# Fitting a minibinder to a metal ABC transporter ATP-binding protein

The surface this binder covers, on a metal ABC transporter ATP-binding protein, is a stretch of helices and loops where hydrophobic side chains lie among charged ones. The binder has 69 residues in three helices and meets the target mainly through the third.

Target: MGPPVRGGATRSCPPGQCAGDDRAMTTASEPGIRVENLSVERGGHEVVRDVSFDVGPGMLVGVLGPNGAGKSTLFDAIAGILPVSRGTVTRRGAAAQQGALAYVPQRDSINWVFPATVHDVVMMGRVNHIGLLRRPGKRDKEAVRRCLERVEMWDSRSTPVTQLSGGQRQRVFVARALAQEAIVILLDEAFSGVDVGAQEGIVDVLRSLRDEGRIVFVATHDLTNIVQRFDQVICINCHLCACGPPSEAFTPAVLEELYGSHGIEFAAGPFPQVGAAS

Starting binder: PSISKEELKELGRKLERLYYDPNVTREEIMDLIEEIQEVIRSQEEPNEDLDWLLVQAKDMLFQFIVRNR

Here is the predicted structure of the unmutated complex.
């Protein structure tokens, strides 16, 4: 028996199905990520089962679910790191180009053997643009500066990344993705260990990237009021529990499916009457 | 004194070999990083070519970590 699939929120599996006709029928199309009936295994066990969604340009998407729900496995499949067992992942338009996807891994998977400065990390985003064994030009140095200014980390450019707070480190890796000129940005566990004020600042940056047309996915297991700042949420627990705007996806049934009876308590609460500043 | 042009080219070739090696290991990349860092420490003055090689090697390690976590 498959798990409950919808919790009442409409799955937006075929948001562009009518686009199959021949409008704009060149090789160019709007950037997008289409996931169809995706199943992915790890160690012989199905970690992601039959997940479908379609995301177009200019979207800030939350991928929500408990630890072990398959969020990182889904990102690995989208990034092409992990082969799929069934279904497809399709990157459309500029999102399909080499170098168009940047993956910001969770904090603990980046144990540096030696320190890299903030500037070093962001300059790494330029490597593919420069080409192996060629030198950075003025364009590349200017791009690094602009990207660091965009995330308010230029003044810290000489600081080793090991000395940064979690929020500062996330900003730096976002800047690296910007220097890469990524169309699709995947942020895995972006808010773990980051205080509330820093989370809001990171979300502000991500929304500005969304406004420029980029596709930004943020995986998180925390149910915080920042989820309402996303355009769409994809709620998973091995299977797709819900997909849609946060106002539609956060039903008691979906939250119970994600988190058990604790999730019902979140849904029953008023729109975050948490008391001020707690 | 500064590193010779030929020595710099040899480091670049080593970087290129690892970059295209489908069986590269984390240890091989880390060894190259350490080798470049040791050369940098022996220079009397900063060398932009060595600094850039180091950035490229660090990027190679980052991509390896992301792909193999």
């Amino acid at each position: 028996m498959g798990p409950p699939v919808r919790g009442g929120a409409t799955r937006s599996c075929p948001p562009g199905q009518c686009a199959g006709d021949d409008r704009a029928m060149t090789t160019a199309s709007e950037p997008g990520i289409r996931v169809e009936n995706l199943s992915v295994e790890r160690g012989g066990h199905e970690v992601v089962r039959d997940v479908s969604f379609d995301v177009g340009p200019g979207m800030l998407v939350g991928v929500l679910g408990p630890n072990g729900a398959g969020k990182s496995t889904l990102f690995d499949a989208i990034a092409g790191i992990l082969p799929v067992s069934r279904g497809t992942v399709t990157r459309r338009g500029a999102a399909a180009q080499q170098g168009a996807l940047a993956y910001v891994p969770q904090r603990d998977s980046i144990n540096w053997v030696f320190p890299a400065t903030v500037h070093d990390v962001v300059m790494m985003g330029r490597v593919n643009h420069i080409g192996l064994l060629r030198r950075p030009g003025k364009r590349d140095k200017e791009a690094v500066r602009r990207c660091l200014e965009r995330v308010e980390m230029w003044d810290s450019r000489s600081t080793p990344v090991t000395q940064l707070s979690g929020g500062q480190r996330q900003r730096v890796f976002v800047a690296r993705a910007l220097a890469q000129e990524a169309i699709v940005i995947l942020l895995d566990e972006a808010f773990s260990g980051v205080d509330v004020g820093a989370q809001e600042g990171i979300v502000d940056v991500l929304r500005s990237l969304r406004d420029e047309g980029r596709i930004v996915f943020v995986a998180t297991h925390d149910l915080t009021n920042i989820v309402q700042r996303f355009d769409q949420v994809i709620c998973i627990n091995c299977h797709l529990c819900a997909c849609g705007p946060p106002s539609e996806a956060f039903t008691p049934a979906v939250l119970e499916e994600l988190y058990g009876s604790h999730g019902i308590e979140f849904a029953a609460g008023p729109f975050p009457q948490v008391g001020a500043a707690s | 004194p500064s590193i010779s042009k030929e020595e710099l080219k040899e480091l670049g070739r080593k970087l290129e070999r690892l970059y295209y090696d489908p069986n590269v290991t984390r240890e091989e990349i880390m060894d190259l990083i350490e080798e470049i860092q040791e050369v940098i420490r022996s220079q009397e003055e900063p060398n932009e070519d060595l600094d850039w090689l180091l950035v490229q090697a660090k990027d190679m390690l980052f991509q390896f970590i992301v792909r193999n976590r």

All structures and effects on binding here are computed, not measured. Each round applies script-chosen edits to the incumbent, the best design so far. Edits always refer to binder residues.

## Round 1: p.Asp49Glu and p.Lys58Met

This variant seems, in the prediction, to bind more strongly than the starting design. Both edits lie in helix 3. Glu49 keeps the salt bridge to target Arg135 and adds packing against it. Lys58 touched target Phe114, paired with Asp120 and hydrogen-bonded to the Pro115 backbone; Met58 gives up those polar links and packs on Phe114, Ala116 and Asp120. Better nonpolar contact may explain the gain, though neither edit can claim it alone. Both carry forward.

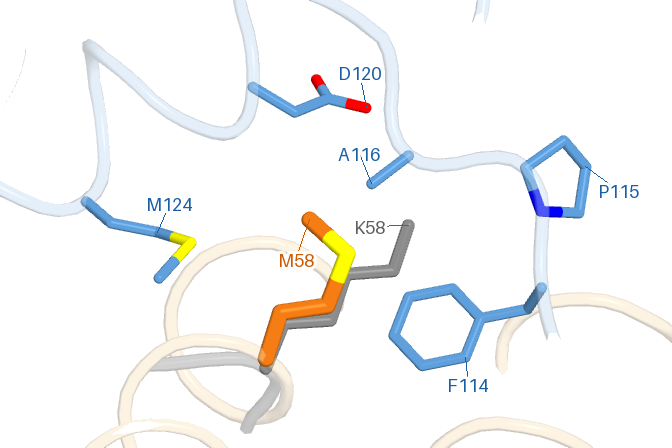
p.Lys58Met beside target Phe114, Ala116 and Asp120, with the old side chain gray, the new one orange and target residues blue. The close-ups each come from a single predicted structure, whose polar contacts are dashed; a bond that most other predictions lack is treated as absent in the text.

## Round 2: p.Val55Gly and p.Asp59Ser

If tested, this pair is predicted to come out far behind the incumbent. Val55 and Asp59, a turn apart in helix 3, together covered target Asp120, Met123, Met124 and Val127. The variant cannot be placed reliably on the target, so its contacts are unknown. Shrinking both residues probably hollows out the interface, and glycine may also loosen the helix.

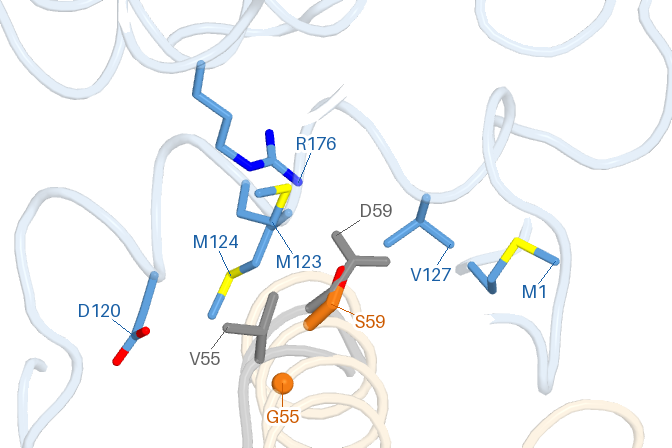
p.Val55Gly and p.Asp59Ser near target Met123, Met124 and Val127.

## Round 3: p.Glu48Ile, p.Phe62Leu and p.Arg69Tyr

These edits render the binder much less potent in the model. Ile48 cannot keep the glutamate's salt bridge to target Lys141. Leu62 still meets target Ile110, Phe173 and Arg176, but misses Pro105 and Met124, which the phenyl ring reached. At the binder's tip, Tyr69 trades the Asp76 salt bridge and Tyr103 hydrogen bond for a hydrogen bond to target Gln106. Any of these losses could contribute.

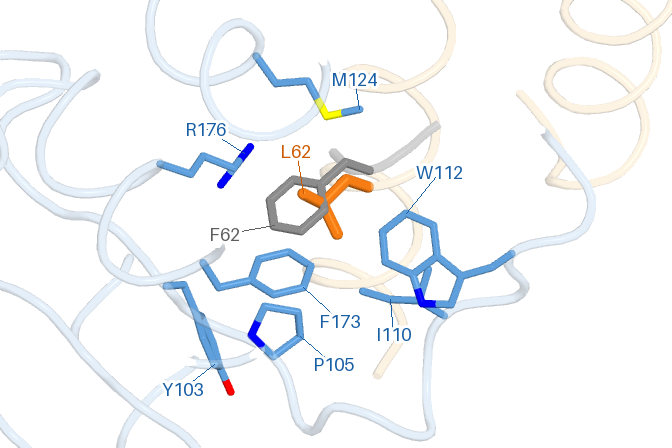
p.Phe62Leu among target Pro105, Ile110, Met124, Phe173 and Arg176.

## Round 4: p.Tyr20Lys and p.Val66Leu

At a quick pass, this pair looks binding-neutral in the prediction. In helix 1, Lys20 drops the tyrosine's contact with target Leu132. In helix 3, Leu66 rests on target Tyr103 and Pro105 just as valine did, suggesting room for a larger aliphatic group. The incumbent stays.

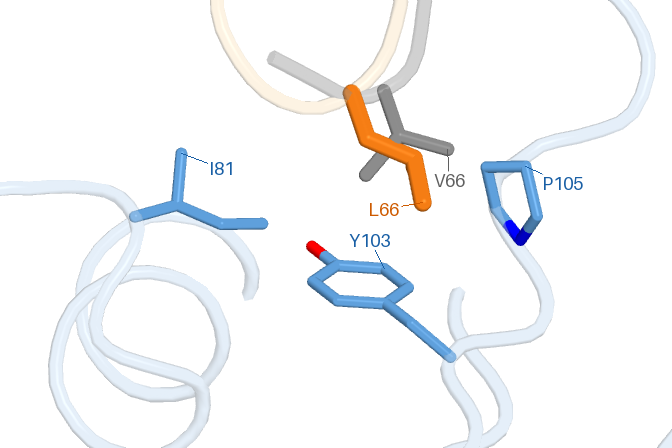
p.Val66Leu beside target Ile81, Tyr103 and Pro105.

## Round 5: p.Glu49Ser and p.Phe62Arg

When these edits are modeled, the complex is destabilized. Ser49 offers target Arg135 a hydrogen bond in place of a salt bridge and packing. Arg62 retains target Ile110, loses Pro105, Met124 and Phe173, and brings a positive charge close to Arg176. Lost packing and repulsion are plausible costs, alongside the missing ion pair.

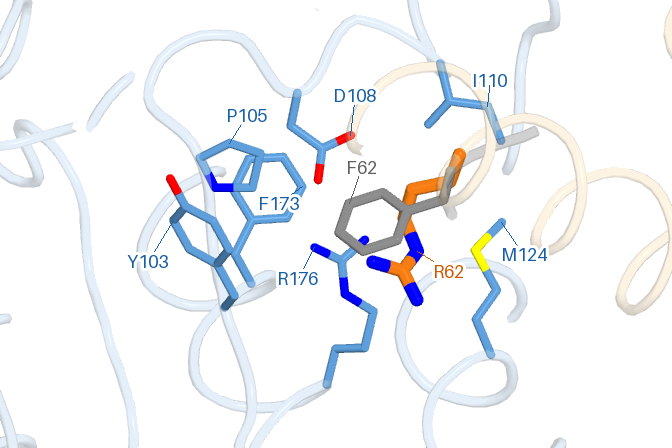
p.Phe62Arg near target Ile110, Phe173 and Arg176.

## Round 6: p.Ile33Phe and p.Gln56Tyr

For this variant, we'd expect weaker binding than the incumbent's. Phe33, in helix 2, meets target Phe114 as isoleucine did. Tyr56 presses on target Val127 and Leu132, which glutamine only grazed. Meanwhile, binder Tyr19 loses target Leu132 and binder Val55 loses Asp120, so the added bulk may be displacing useful neighbors.

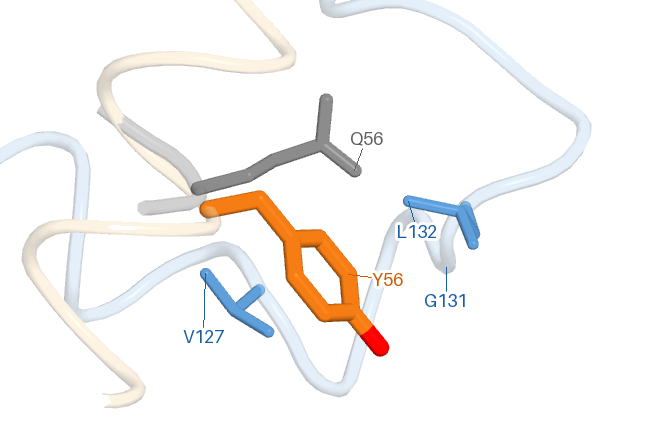
p.Gln56Tyr beside target Val127, Gly131 and Leu132.

## Round 7: p.Glu48Lys, p.Met58Arg and p.Arg69Gln

It seems from the model that this variant binds less strongly than the incumbent. Charge reversal at 48 removes the salt bridge to target Lys141. Arg58 pairs with target Asp120 but leaves Phe114, as do binder Ile33 and Leu61. Gln69 holds on to target Tyr103 but cannot form the Asp76 salt bridge. The new ion pair apparently does not repay the combined losses.

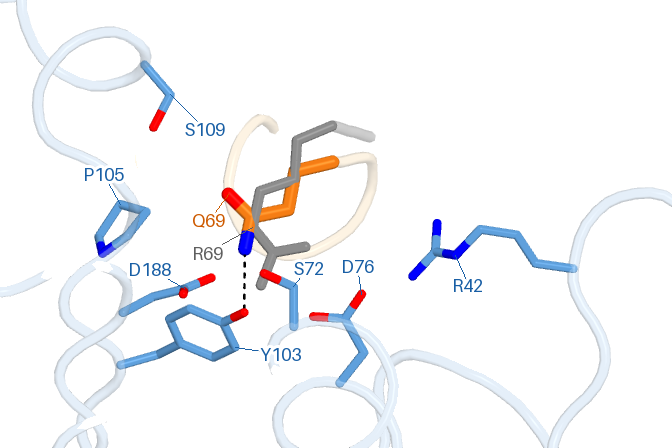
p.Arg69Gln near target Asp76, Tyr103 and Asp188.

## Round 8: p.Arg26Met, p.Glu48Gln and p.Phe62Met

In a test, we'd predict these edits to fall behind the incumbent. Arg26, in helix 2, only brushed target Asn111, and methionine makes no lasting contact. Neutral Gln48 gives up the salt bridge to target Lys141. Met62 touches target Ile110, Trp112 and Phe173 but loses Pro105, Met124 and Arg176. A flexible chain may fill this pocket less well than a ring, although the edit at 48 confounds the comparison.

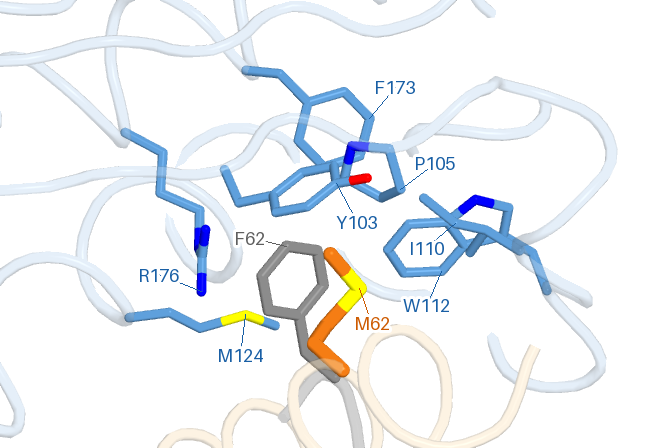
p.Phe62Met among target Ile110, Trp112, Met124 and Phe173.

## Round 9: p.Gln56Ala, p.Ile65Gln and p.Val66Ile

These edits render the binder more potent, by prediction. Gln65 keeps isoleucine's contact with target Ile110, while its amide adds a hydrogen bond to the Asn111 backbone. Ile66 stays on target Tyr103 and Pro105. Ala56, like glutamine, only skims the target, and its small size may help binder Tyr19 reach target Val127.

Elsewhere, binder Trp52 gains a hydrogen bond to the target's Gly131 backbone, and the salt bridge with target Arg135 passes from Glu49 to Glu48. The credit cannot be divided, and all three edits carry forward.

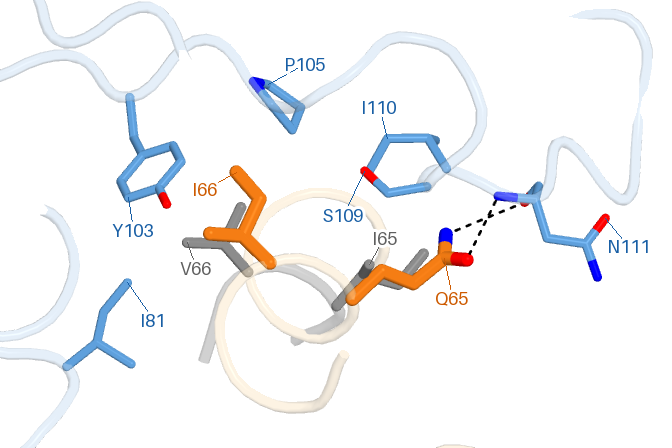
p.Ile65Gln and p.Val66Ile beside target Tyr103, Pro105, Ile110 and Asn111.

## Round 10: p.Glu27Gln, p.Trp52Met and p.Asp59Asn

On a quick pass, the predicted binding seems unchanged. Position 27 stays off the target, and Asn59 packs on target Met124 and Val127 like aspartate. Met52 preserves the tryptophan's contacts with target Met123, Val127, Ile130 and Pro136, but loses Arg135 and the backbone hydrogen bonds to Gly131 and Arg134. Helix 1 exchanges contacts: Leu15 and Tyr19 leave target Leu132, while Leu8 and Lys9 find Leu133, perhaps compensating. The incumbent stays.

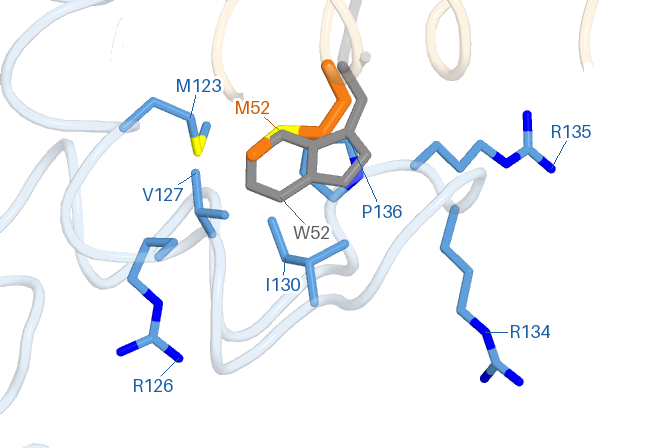
p.Trp52Met among target Met123, Val127, Ile130 and Pro136.

## Round 11: p.Lys9Glu, p.Arg26Gln and p.Leu61Val

Modeling these edits leaves the complex about as stable as before. Neither residue at 9 holds a target contact, and Gln26 only grazes target Val113. The shorter Val61 still reaches target Phe114, now joined by binder Met30, while binder Tyr19 and Tyr20 slip off target Val127 and Leu132, respectively. Phe114 remains covered, which may be enough. The edits are not kept.

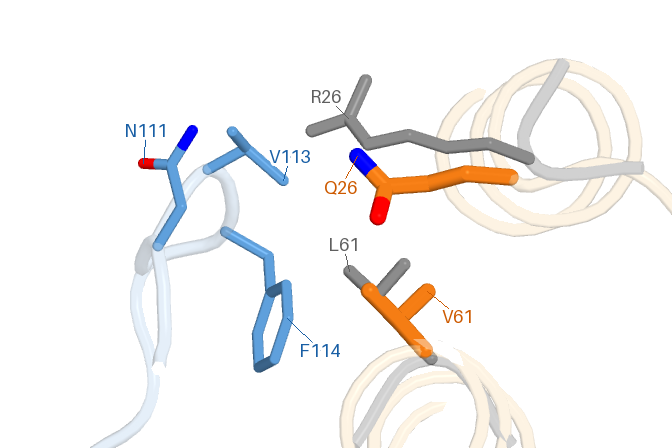
p.Leu61Val and p.Arg26Gln near target Asn111, Val113 and Phe114.

## Round 12: p.Leu15Met and p.Phe62Glu

Here we'd expect binding to be far weaker than the incumbent's. Met15 keeps leucine's contact with target Leu132, though binder Tyr19 and Tyr20 lose some packing. Glu62 forms a salt bridge with target Arg176 and retains Ile110, but abandons Pro105, Trp112, Met124 and Phe173. This is the likelier cause: a carboxylate is costly to bury among nonpolar groups, even with a charged partner nearby.

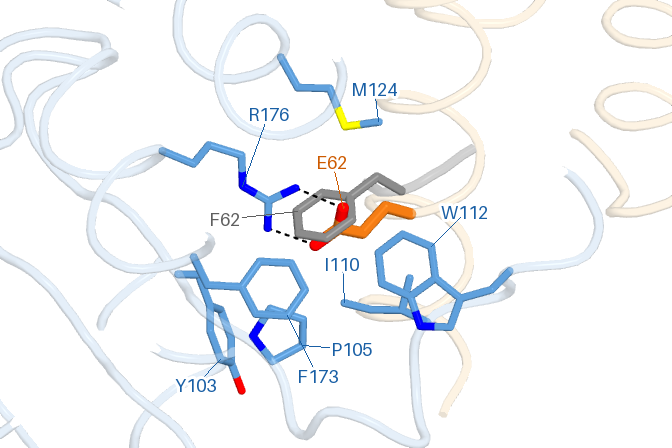
p.Phe62Glu among target Ile110, Trp112, Phe173 and Arg176.

## Round 13: p.Glu28Gln, p.Trp52Met and p.Asp59Asn

This variant seems to bind about as strongly as the incumbent in the model. Position 28, in helix 2, stays clear of the target. Met52 again keeps most of the tryptophan's packing without its hydrogen bonds, and helix 1 again exchanges some Leu132 contacts for target Leu133. Asn59 adds a hydrogen bond to target Arg176, with no evident net gain. Nothing carries forward.

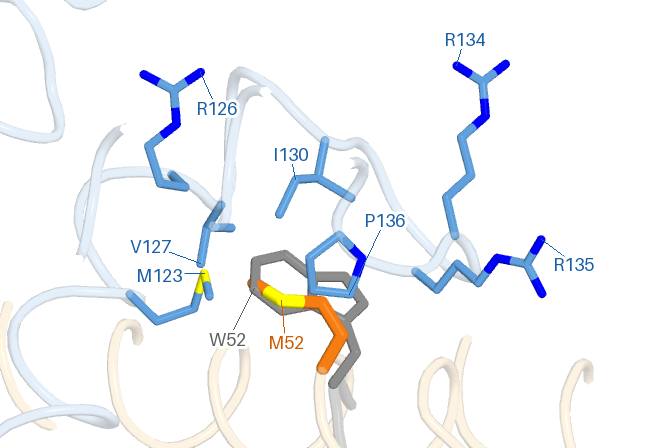
p.Trp52Met near target Val127, Ile130, Arg134 and Pro136.

## Round 14: p.Trp52Met and p.Asp59Asn

Tested on their own, these two are expected to finish level with the incumbent. Met52 covers the same hydrophobic patch, Asn59 hydrogen-bonds to target Arg176, and binder Glu49 regains its salt bridge with target Arg135. The glutamine edits in rounds 10 and 13 thus appear incidental. The pair is tolerated, though one edit could be offsetting the other, and the incumbent stays.

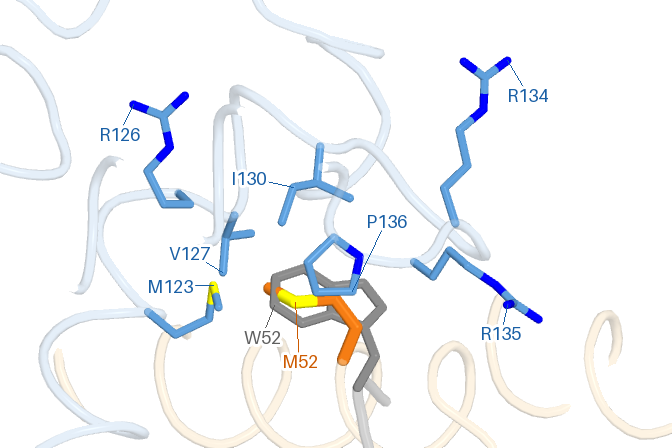
p.Trp52Met beside target Met123, Ile130, Arg135 and Pro136.

## Round 15: p.Val55Met and p.Arg67Val

These edits are computed to make the binder less potent. Position 67 only brushes target Ile81 with either side chain. Met55 keeps target Met124 but swaps Met123 for Asp120, and binder Trp52 loses its hydrogen bond to the target's Arg134 backbone. The longer side chain may fit poorly where compact valine sat, although an effect from 67 cannot be excluded.

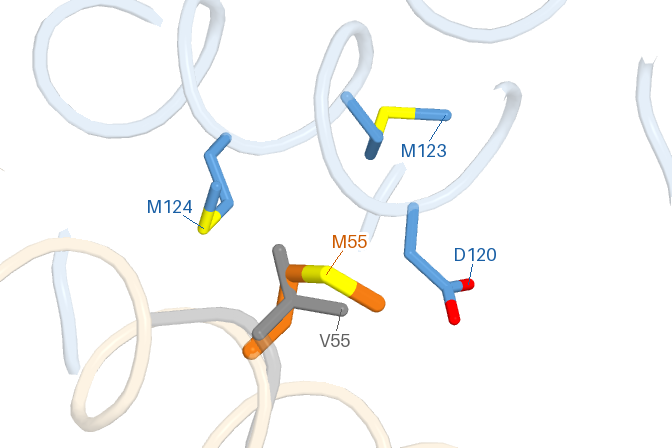
p.Val55Met beside target Asp120, Met123 and Met124.

## Round 16: p.Arg13Trp and p.Phe62Trp

A quick pass predicts little change in binding. In helix 1, Trp13 skims target Leu133 as arginine did. Trp62 reproduces the phenylalanine's contacts with target Pro105, Ile110, Trp112, Met124, Phe173 and Arg176. The pocket appears to accept a larger aromatic ring without rewarding it, and the incumbent stays.

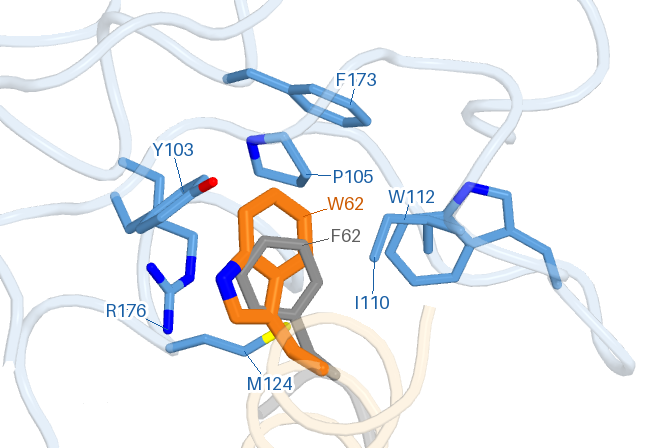
p.Phe62Trp among target Pro105, Ile110, Trp112, Met124, Phe173 and Arg176.

## The resulting design

The best design is the round 9 variant, carrying p.Asp49Glu, p.Gln56Ala, p.Lys58Met, p.Ile65Gln and p.Val66Ile. It is predicted to bind far better than the start, with a confidently modeled interface.

Final binder: PSISKEELKELGRKLERLYYDPNVTREEIMDLIEEIQEVIRSQEEPNEELDWLLVAAMDMLFQFQIRNR

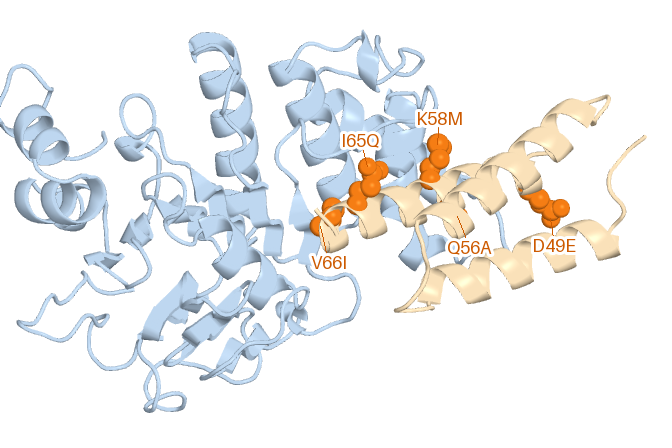
The whole final complex, with the target pale blue, the binder pale orange and side chains that differ from the start as orange spheres.

## What this target wants

The predictions favor a largely hydrophobic face on helix 3, though every preference is inferred from edits made in combination. The clearest is an aromatic ring at binder position 62, in the pocket by target Met124 and Phe173. Phenylalanine and tryptophan both fit, while every variant with a nonaromatic residue there falls behind.

Along the same helix, the models favor compact valine at 55 against target Met123 and Met124, and methionine at 58 against Phe114. Binder position 52 takes tryptophan, or methionine when paired with Asn59. Positions 61 and 66 accept more than one aliphatic side chain, and alanine suits 56. Helices 1 and 2 add packing on target Leu132, Val113 and Phe114.

Polar groups are favored toward the ends of this face: binder Glu48 and Glu49 near target Lys141 and Arg135, Gln65 at the Asn111 backbone, and Arg69 by Asp76, Asp188 and Tyr103. The predictions argue against shrinking 55 and 59 together, adding bulk at both 33 and 56, stripping the charges from 48 and 69, and trading hydrophobic packing at 58 or 62 for a salt bridge.